Binder design against a cytochrome c domain protein

The target is a cytochrome c domain-containing protein from environmental samples. Its site lies toward the amino terminus, where helices and loops present hydrophobic side chains with charged ones nearby. All structures and binding effects here come from prediction, not from laboratory tests.

Target sequence: MDLKRIQLLFLPFLALGAEDFMSNYEYGQMLYNNPRGISCAKCHGEKGEGKFIGQYYKKDKKLKKIVLQEIHGARINDKTLKQIQDSVSKTHDVMPTYSLTDEETKAIYEYLQKIKNKS

Starting minibinder: SPAAAQRAKTKRLEATFNAIVRFYNAYHDAGRKDDAAFMLAILQFFLKKQSKEPEFPRDLLAEMQAEVRKLERQQ

Here is the predicted structure of the unmutated complex.
């Protein structure tokens, strides 16, 4: 099977209605937690609500003192599909680049819309 | 009949499982290890789901679990 046909193999999984096997919600959930890289939840929270992920100290020359700098994963459950597509396709600060299709990114987006208001 | 509907559902699930195993093998053989690992994660999720479903045949589940363990050793 050539490499172009490998890329088309995801379409039968989605287009043939494999809902009994894995629902669209479960698919988005799995992708959110395992996007073939560092889990989105690790930095953005279980519901995409944003999360503190680290801190470091740096010298602030204007204040002439050591200040604490915090690193946060942004809230992403309030982003548009386009914003999420743009963010996953480019490395940005500590945000890795992912090899996600538009369909996979849409599944993540739809999962976030469903989970953002759950207790 | 309810028994015939369950057998048809089981056949569809088995066909999908086997298709995902074929996706895994195609990605693995192409050296696309991250894509193969993702196919494996789909299979693992499915098996965890079906382990909680009493109407899914236990002997078929065991066969599928053995197949997934084989793929895990390849990864």

The binder meets the site with its first two helices. Each variant is built on the current lead, initially this starting design, and compared with it. Residues belong to the binder unless assigned to the target.

We begin in the second helix with Ile42Val/Phe46Leu. Both original residues touch target Phe21, and Ile42 also meets target Met22 and Met30. The predicted verdict is strongly destabilizing for binding, with no reliable placement of the binder. Shrinking both side chains may leave the hydrophobic patch underfilled, but the pair cannot tell us which matters.

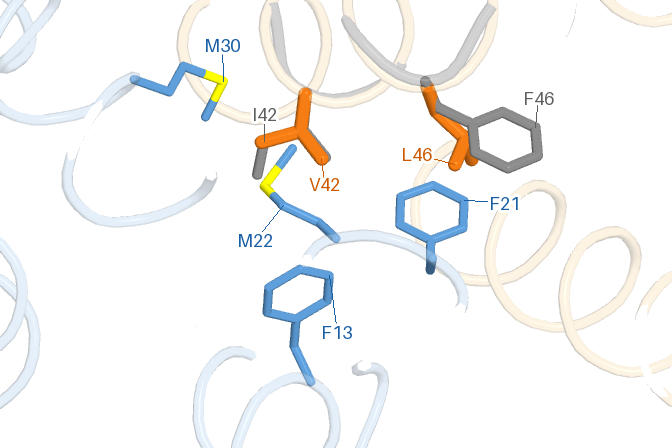
Ile42Val/Phe46Leu laid onto the earlier pose near target Phe13, Phe21, Met22 and Met30, with old side chains gray, new ones orange and target residues blue. Each close-up shows one of several predicted models, with close polar atoms joined by dashes; some don't hold up in repeat predictions, and the text doesn't count them.

Ile42Phe alone puts an aromatic ring at that same contact with target Phe21, Met22 and Met30. It is predicted to destabilize the complex, and again the pose is uncertain. Hydrophobicity is evidently not enough, and shape probably matters.

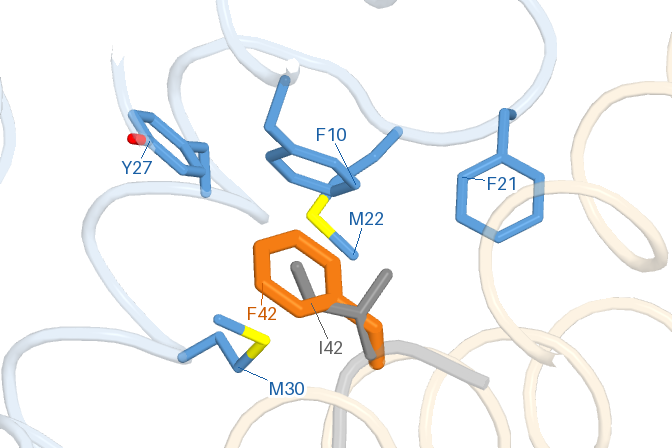
Ile42Phe with target Phe21, Met22, Tyr27 and Met30.

Thr16Ala/Phe23Arg alters the first helix, where Thr16 touches target Phe21 and Phe23 touches target Leu9. Predicted affinity moves upward, and this becomes the current lead. Ala16 keeps its contact, while Arg23 hydrogen-bonds to the backbone of target Leu11. Ala26 and Tyr27 now engage target Leu9, the tyrosine also bonding to its backbone, though Met39 leaves target Phe10. Arginine suits exposed loop carbonyls, a plausible explanation, but neither replacement is tested alone.

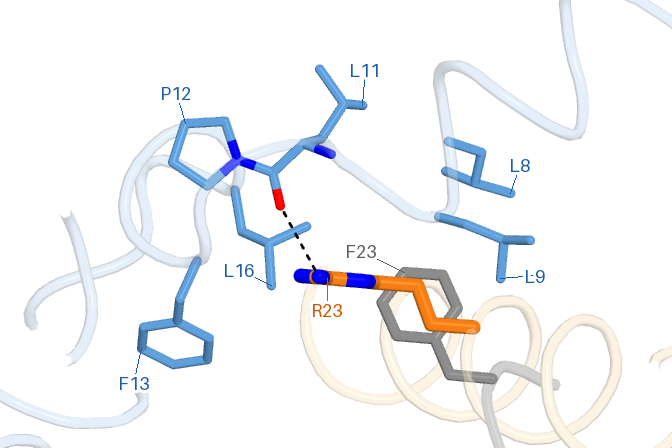
Phe23Arg with target Leu8, Leu9, Leu11 and Leu16.

Ala26Tyr enlarges the first-helix residue resting against target Leu9. The predicted verdict is roughly neutral, so alanine stays. Tyr26 still touches that leucine, but Tyr27 loses both its packing and its hydrogen bond there, suggesting that one contact is traded for another.

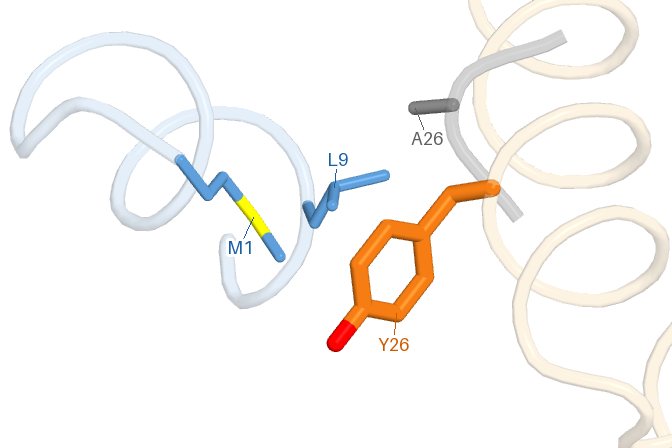
Ala26Tyr with target Met1 and Leu9.

Leu13Phe/Phe45Pro involves both binding helices. Leu13 lies against target Asp20 and Phe21, and Phe45 against target Met22, Glu26 and Met30. The pair is predicted to destabilize the complex severely, and no dependable pose emerges. Proline lacks the amide hydrogen a helix needs and may distort it, although the larger residue at 13 could contribute.

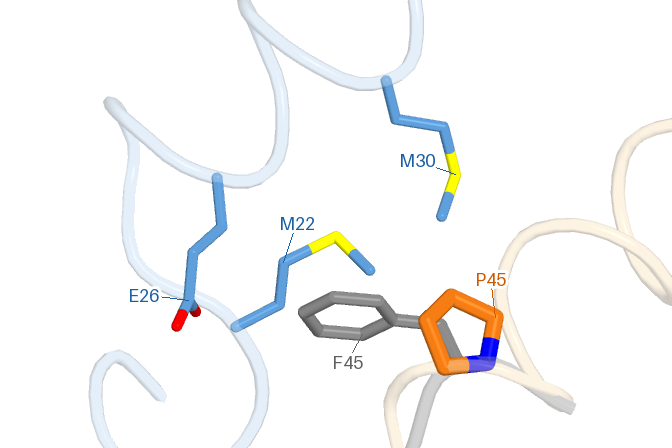
Phe45Pro laid onto the earlier pose, with target Met22, Glu26 and Met30.

Arg12Lys/Phe45Met changes that same phenylalanine along with Arg12, a first-helix residue salt-bridged to target Asp20. Predicted affinity moves downward. Lys12 holds no steady contact, and Met45 keeps target Glu26 and Met30 but loses Met22. A new hydrogen bond from Lys49 to the backbone of target Phe21 does not compensate. Retaining charge or hydrophobicity apparently need not preserve reach and fit.

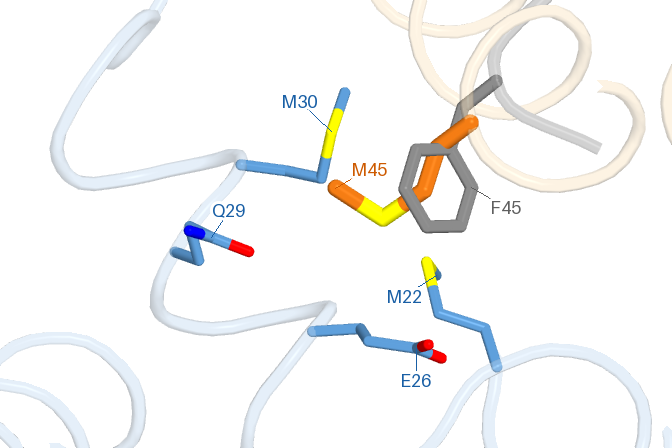
Phe45Met with target Met22, Glu26, Gln29 and Met30.

Glu67Ile lies in the third helix, where the glutamate has no lasting contact with the target. The predicted verdict is about neutral, and the lead stands. Ile67 is equally uninvolved, and a new contact between Arg32 and target Phe10 brings no evident benefit.

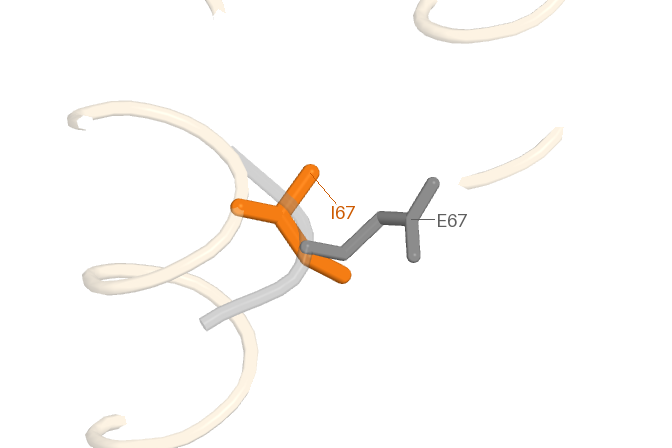
Glu67Ile, with no target residue near enough to draw.

Asn18Asp/Glu53Lys changes charges in the first helix and a loop, at residues that do not steadily touch the target. The modelled complex is left about as stable as before, and neither replacement is kept. The new side chains also stay clear, which probably explains the indifference, although Ala26 slips off target Leu9.

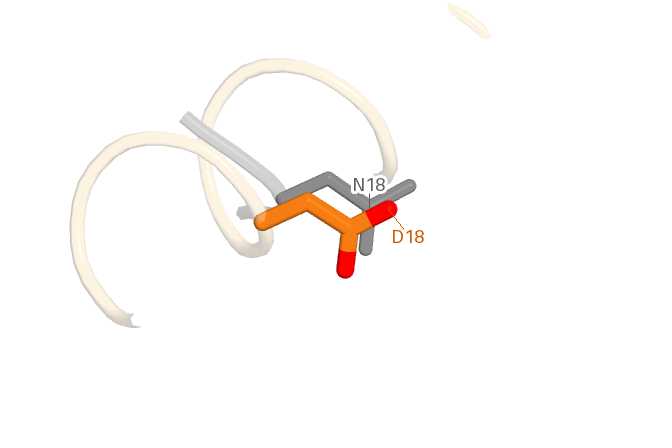
Asn18Asp, with no target residue within drawing range.

Leu13Trp places a large ring where leucine meets target Asp20 and Phe21. Predicted affinity moves downward. Yet Trp13 keeps both contacts and hydrogen-bonds to the backbone of target Asp20, while Lys49 bonds to that of target Phe21. The contacts do not explain the loss, and extra bonds do not guarantee a better design.

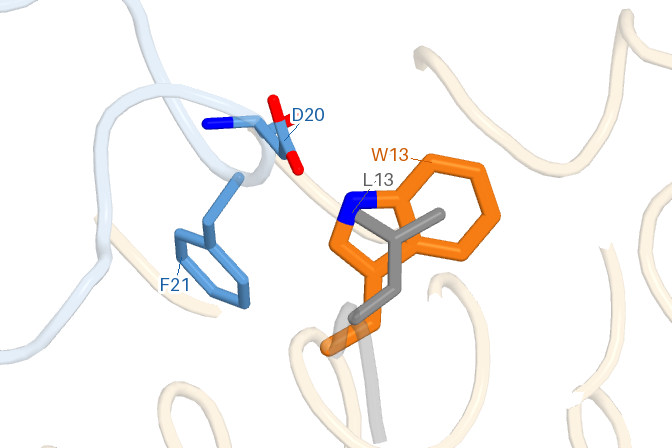
Leu13Trp with target Asp20 and Phe21.

Phe17Leu/Ala26Val alters two first-helix residues: Phe17 grazes target Phe21, and Ala26 touches target Leu9. The predicted verdict is strongly destabilizing. Leu17 gains a firmer contact with target Phe21, but Val26 has no steady partner. Tyr27 shifts from target Leu9 to Phe10, losing its hydrogen bond, and Phe38 loses target Tyr27. Branching close to the backbone at 26 may disturb the local fit, though its effect is not isolated.

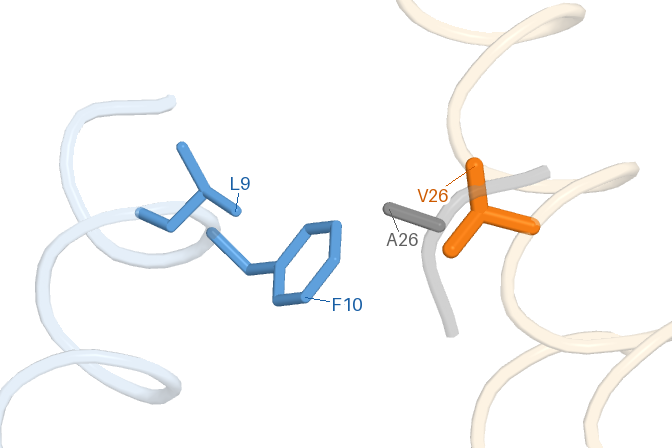
Ala26Val with target Leu9 and Phe10.

In Ala16Ile/Phe38Ala, the original alanine touches target Phe21, and the second-helix phenylalanine spans target Tyr27, Met30, Leu31 and Arg36. The predicted outcome is a greatly destabilized complex without a trustworthy pose. Removing so broadly engaged a ring is a likely cause, though crowding at 16 is also possible.

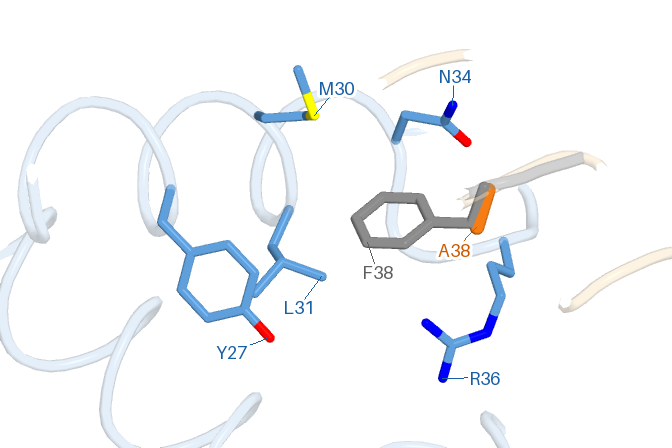
Phe38Ala laid onto the earlier pose, with target Tyr27, Met30, Leu31 and Arg36.

Phe46Leu now appears alone, replacing a ring that lies against target Phe21. Predicted affinity moves upward, giving a new current lead. Leu46 keeps the contact, Lys9 and Arg12 join it at target Phe21, and Arg23 adds a bond to the backbone of target Leu8. Meanwhile Leu13, Ala16 and Ile20 lose contacts with target Asp20, Phe21 and Phe13, respectively. The smaller side chain may let the helices settle differently. This also casts suspicion on Val42 in the first variant, although the background differs.

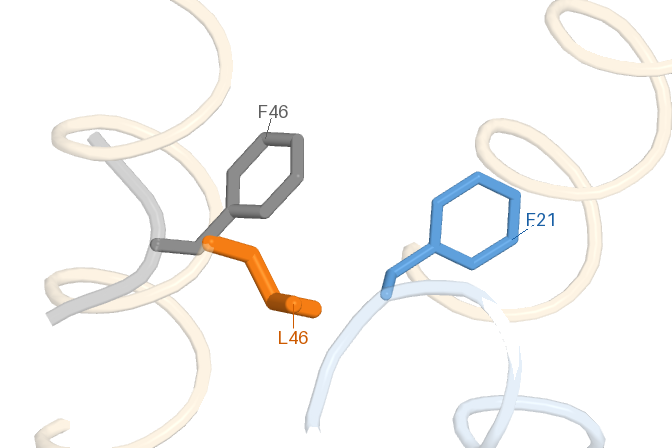
Phe46Leu with target Phe21.

Arg12Thr/Asp29Glu changes two salt-bridging residues of the first helix. Arg12 pairs with target Asp20 and touches target Phe21, while Asp29 lies against and pairs with target Arg5. The predicted verdict is strongly destabilizing. Glu29 retains its bridge without the packing, whereas Thr12 retains only the contact with target Phe21. Both replacements at 12 thus lose the bridge in poorer variants, suggesting that it matters.

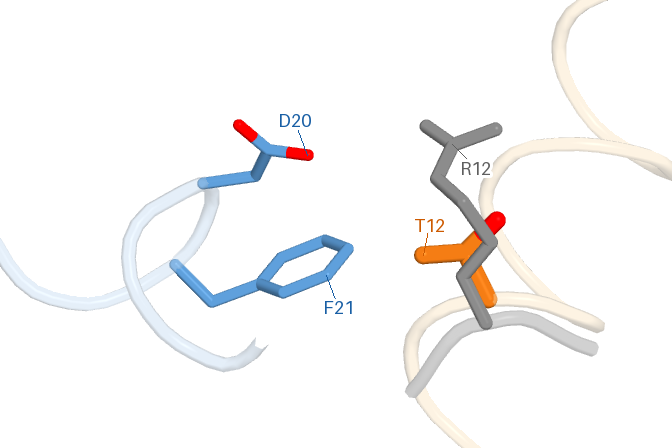
Arg12Thr with target Asp20 and Phe21.

Next is Arg23Gln/Ile42Ala. Arg23 bonds to the backbone of target Leu8 and Leu11 and lies along target Leu11 and Leu16, while Ile42 now touches target Phe13 and Met22. The pair is predicted to destabilize the complex greatly, leaving the pose unresolved. Glutamine is shorter and uncharged, and alanine probably leaves a hollow, so either could be responsible.

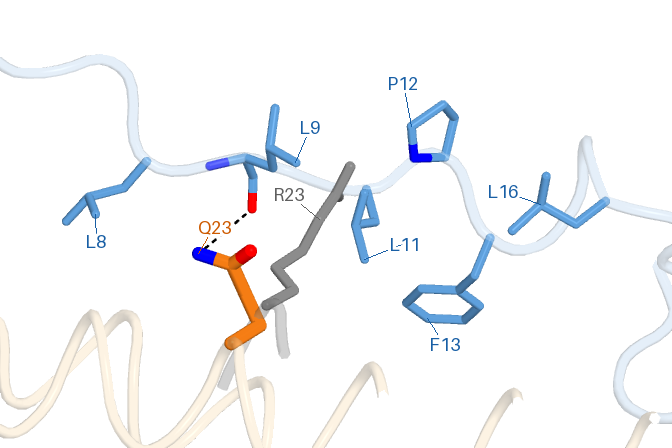
Arg23Gln with target Leu8, Leu9, Leu11 and Leu16.

Ala19Val/Tyr27Val concerns the first helix, where Ala19 brushes target Leu16 and Tyr27 rests on target Leu9. Predicted affinity moves downward. Val19 meets target Leu16 more fully, but Val27 contacts target Phe10 instead of Leu9. Arg23 loses its bond to target Leu8, and Asp29 its bridge to target Arg5. The tyrosine may help hold this stretch of the target in place.

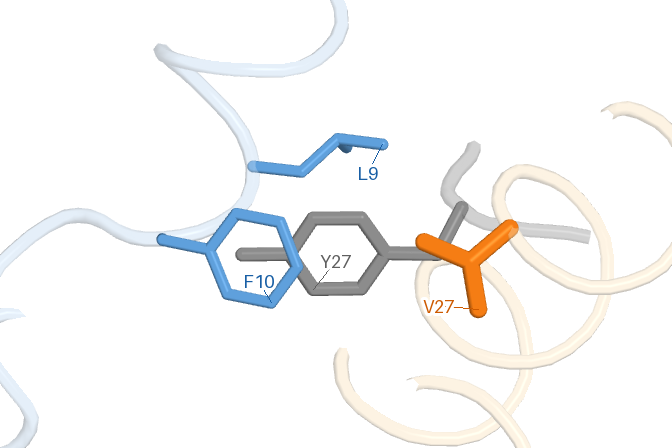
Tyr27Val with target Leu9 and Phe10.

Tyr27Phe/Ile42His removes the hydroxyl from the ring beside target Leu9 and replaces the isoleucine touching target Phe13 and Met22. The predicted verdict is strongly destabilizing, and the binder has no convincing placement. A polar ring probably suits the oily surroundings of 42 poorly, but the missing hydroxyl may also count.

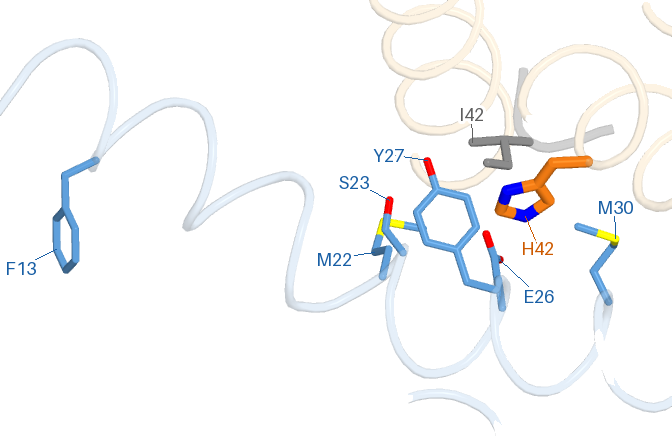
Ile42His with target Phe13, Met22, Tyr27 and Met30.

Arg23Tyr/Ala26Pro changes the arginine bonded to the backbone of target Leu8 and Leu11, and the alanine against target Leu9. The modelled complex is heavily destabilized. Tyr23 touches target Leu9, Leu11 and Leu16 without those bonds, and Pro26 only skims target Ile6 and Leu9. Asp29, Phe38 and Ile42 also lose contacts. Lost hydrogen bonding and a proline-strained helix are both plausible causes.

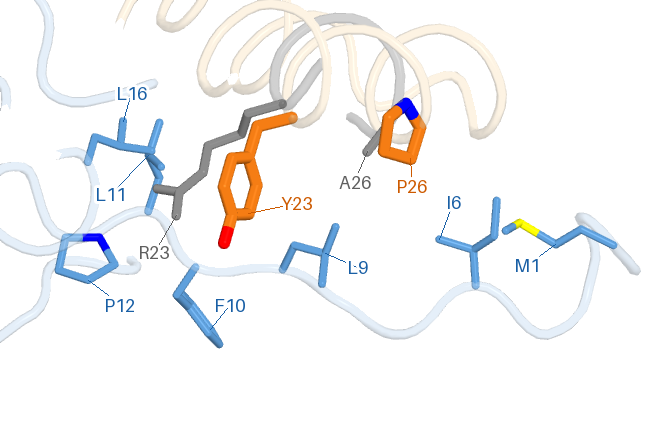
Arg23Tyr/Ala26Pro with target Ile6, Leu9, Leu11 and Leu16.

Asp29Met/Ile42Met replaces the partner of target Arg5 and the residue against target Phe13 and Met22. Predicted affinity moves sharply downward. Met29 has no steady contact, and Met42 exchanges target Met22 for Phe21. Lys9, Arg12 and Lys49 lose interactions with target Phe21, despite gains elsewhere by Leu13, Ile20 and Tyr27. The lost salt bridge may be costly, and flexible methionine may fit less snugly than isoleucine.

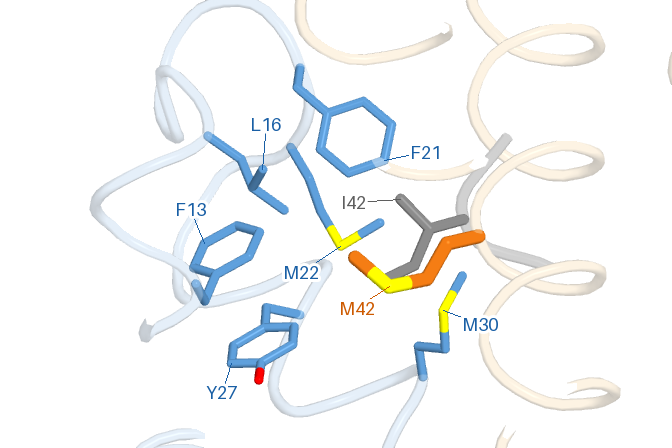
Ile42Met with target Phe13, Phe21, Met22 and Met30.

Ala16Thr/Ala41Leu changes an alanine now touching target Gly17 and Ala18, and a second-helix alanine that just reaches target Met30. The predicted verdict is stabilizing, and both replacements are kept. Thr16 hydrogen-bonds to the backbone of target Leu16 and touches target Gly17, while Leu41 reaches target Asn34. Ile42 and Phe45 gain target Phe21 as Lys9 and Arg12 release it, and Leu13 regains target Asp20. The hydroxyl and the longer side chain may both help. Threonine's return also suggests that Arg23 drove the earlier gain.

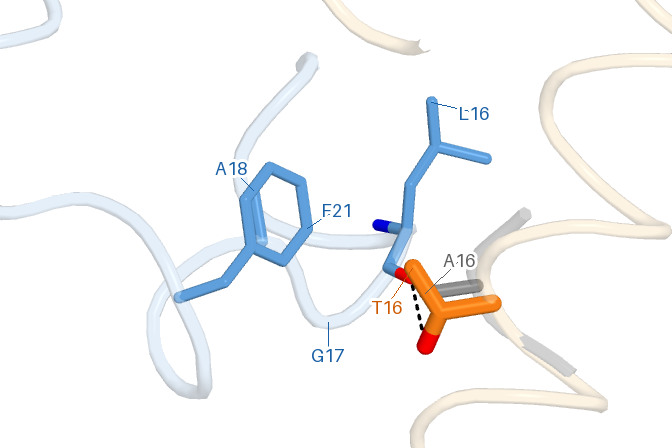
Ala16Thr with target Leu16, Gly17, Ala18 and Phe21.

This last lead is the best design overall, with a confidently modelled interface and predicted binding far better than at the start. Its net replacements are Phe23Arg/Ala41Leu/Phe46Leu.

Final sequence: SPAAAQRAKTKRLEATFNAIVRRYNAYHDAGRKDDAAFMLLILQFLLKKQSKEPEFPRDLLAEMQAEVRKLERQQ

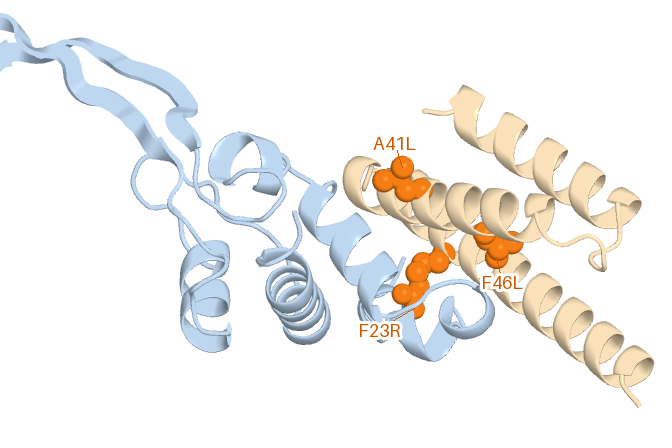
The final complex, with the target pale blue, the binder pale orange and side chains that differ from the start as orange spheres.

For this target, the predictions favor a closely fitted hydrophobic center. Leu13, Ile20, Ile42, Phe45 and Leu46 gather around target Phe21, with leucine preferred to tryptophan at 13 and to phenylalanine at 46. Every variant replacing Ile42 fares worse, though only phenylalanine is tested alone. Aromatic rings at 38 and 45 cover the target helix bearing Met30, with Leu41 alongside.

Around this center, the predictions favor hydrogen bonds to the target backbone from Thr16, Arg23 and Tyr27, with a small alanine sufficient at 26. Arg12, Asp35 and Lys49 complement the charges of target Asp20, Arg36 and Glu26, respectively, although the last two pairs are never varied. The predictions argue against prolines in the binding helices, stripping the ring from 38, and giving up arginine at 12 or 23, while replacements away from the interface offer little.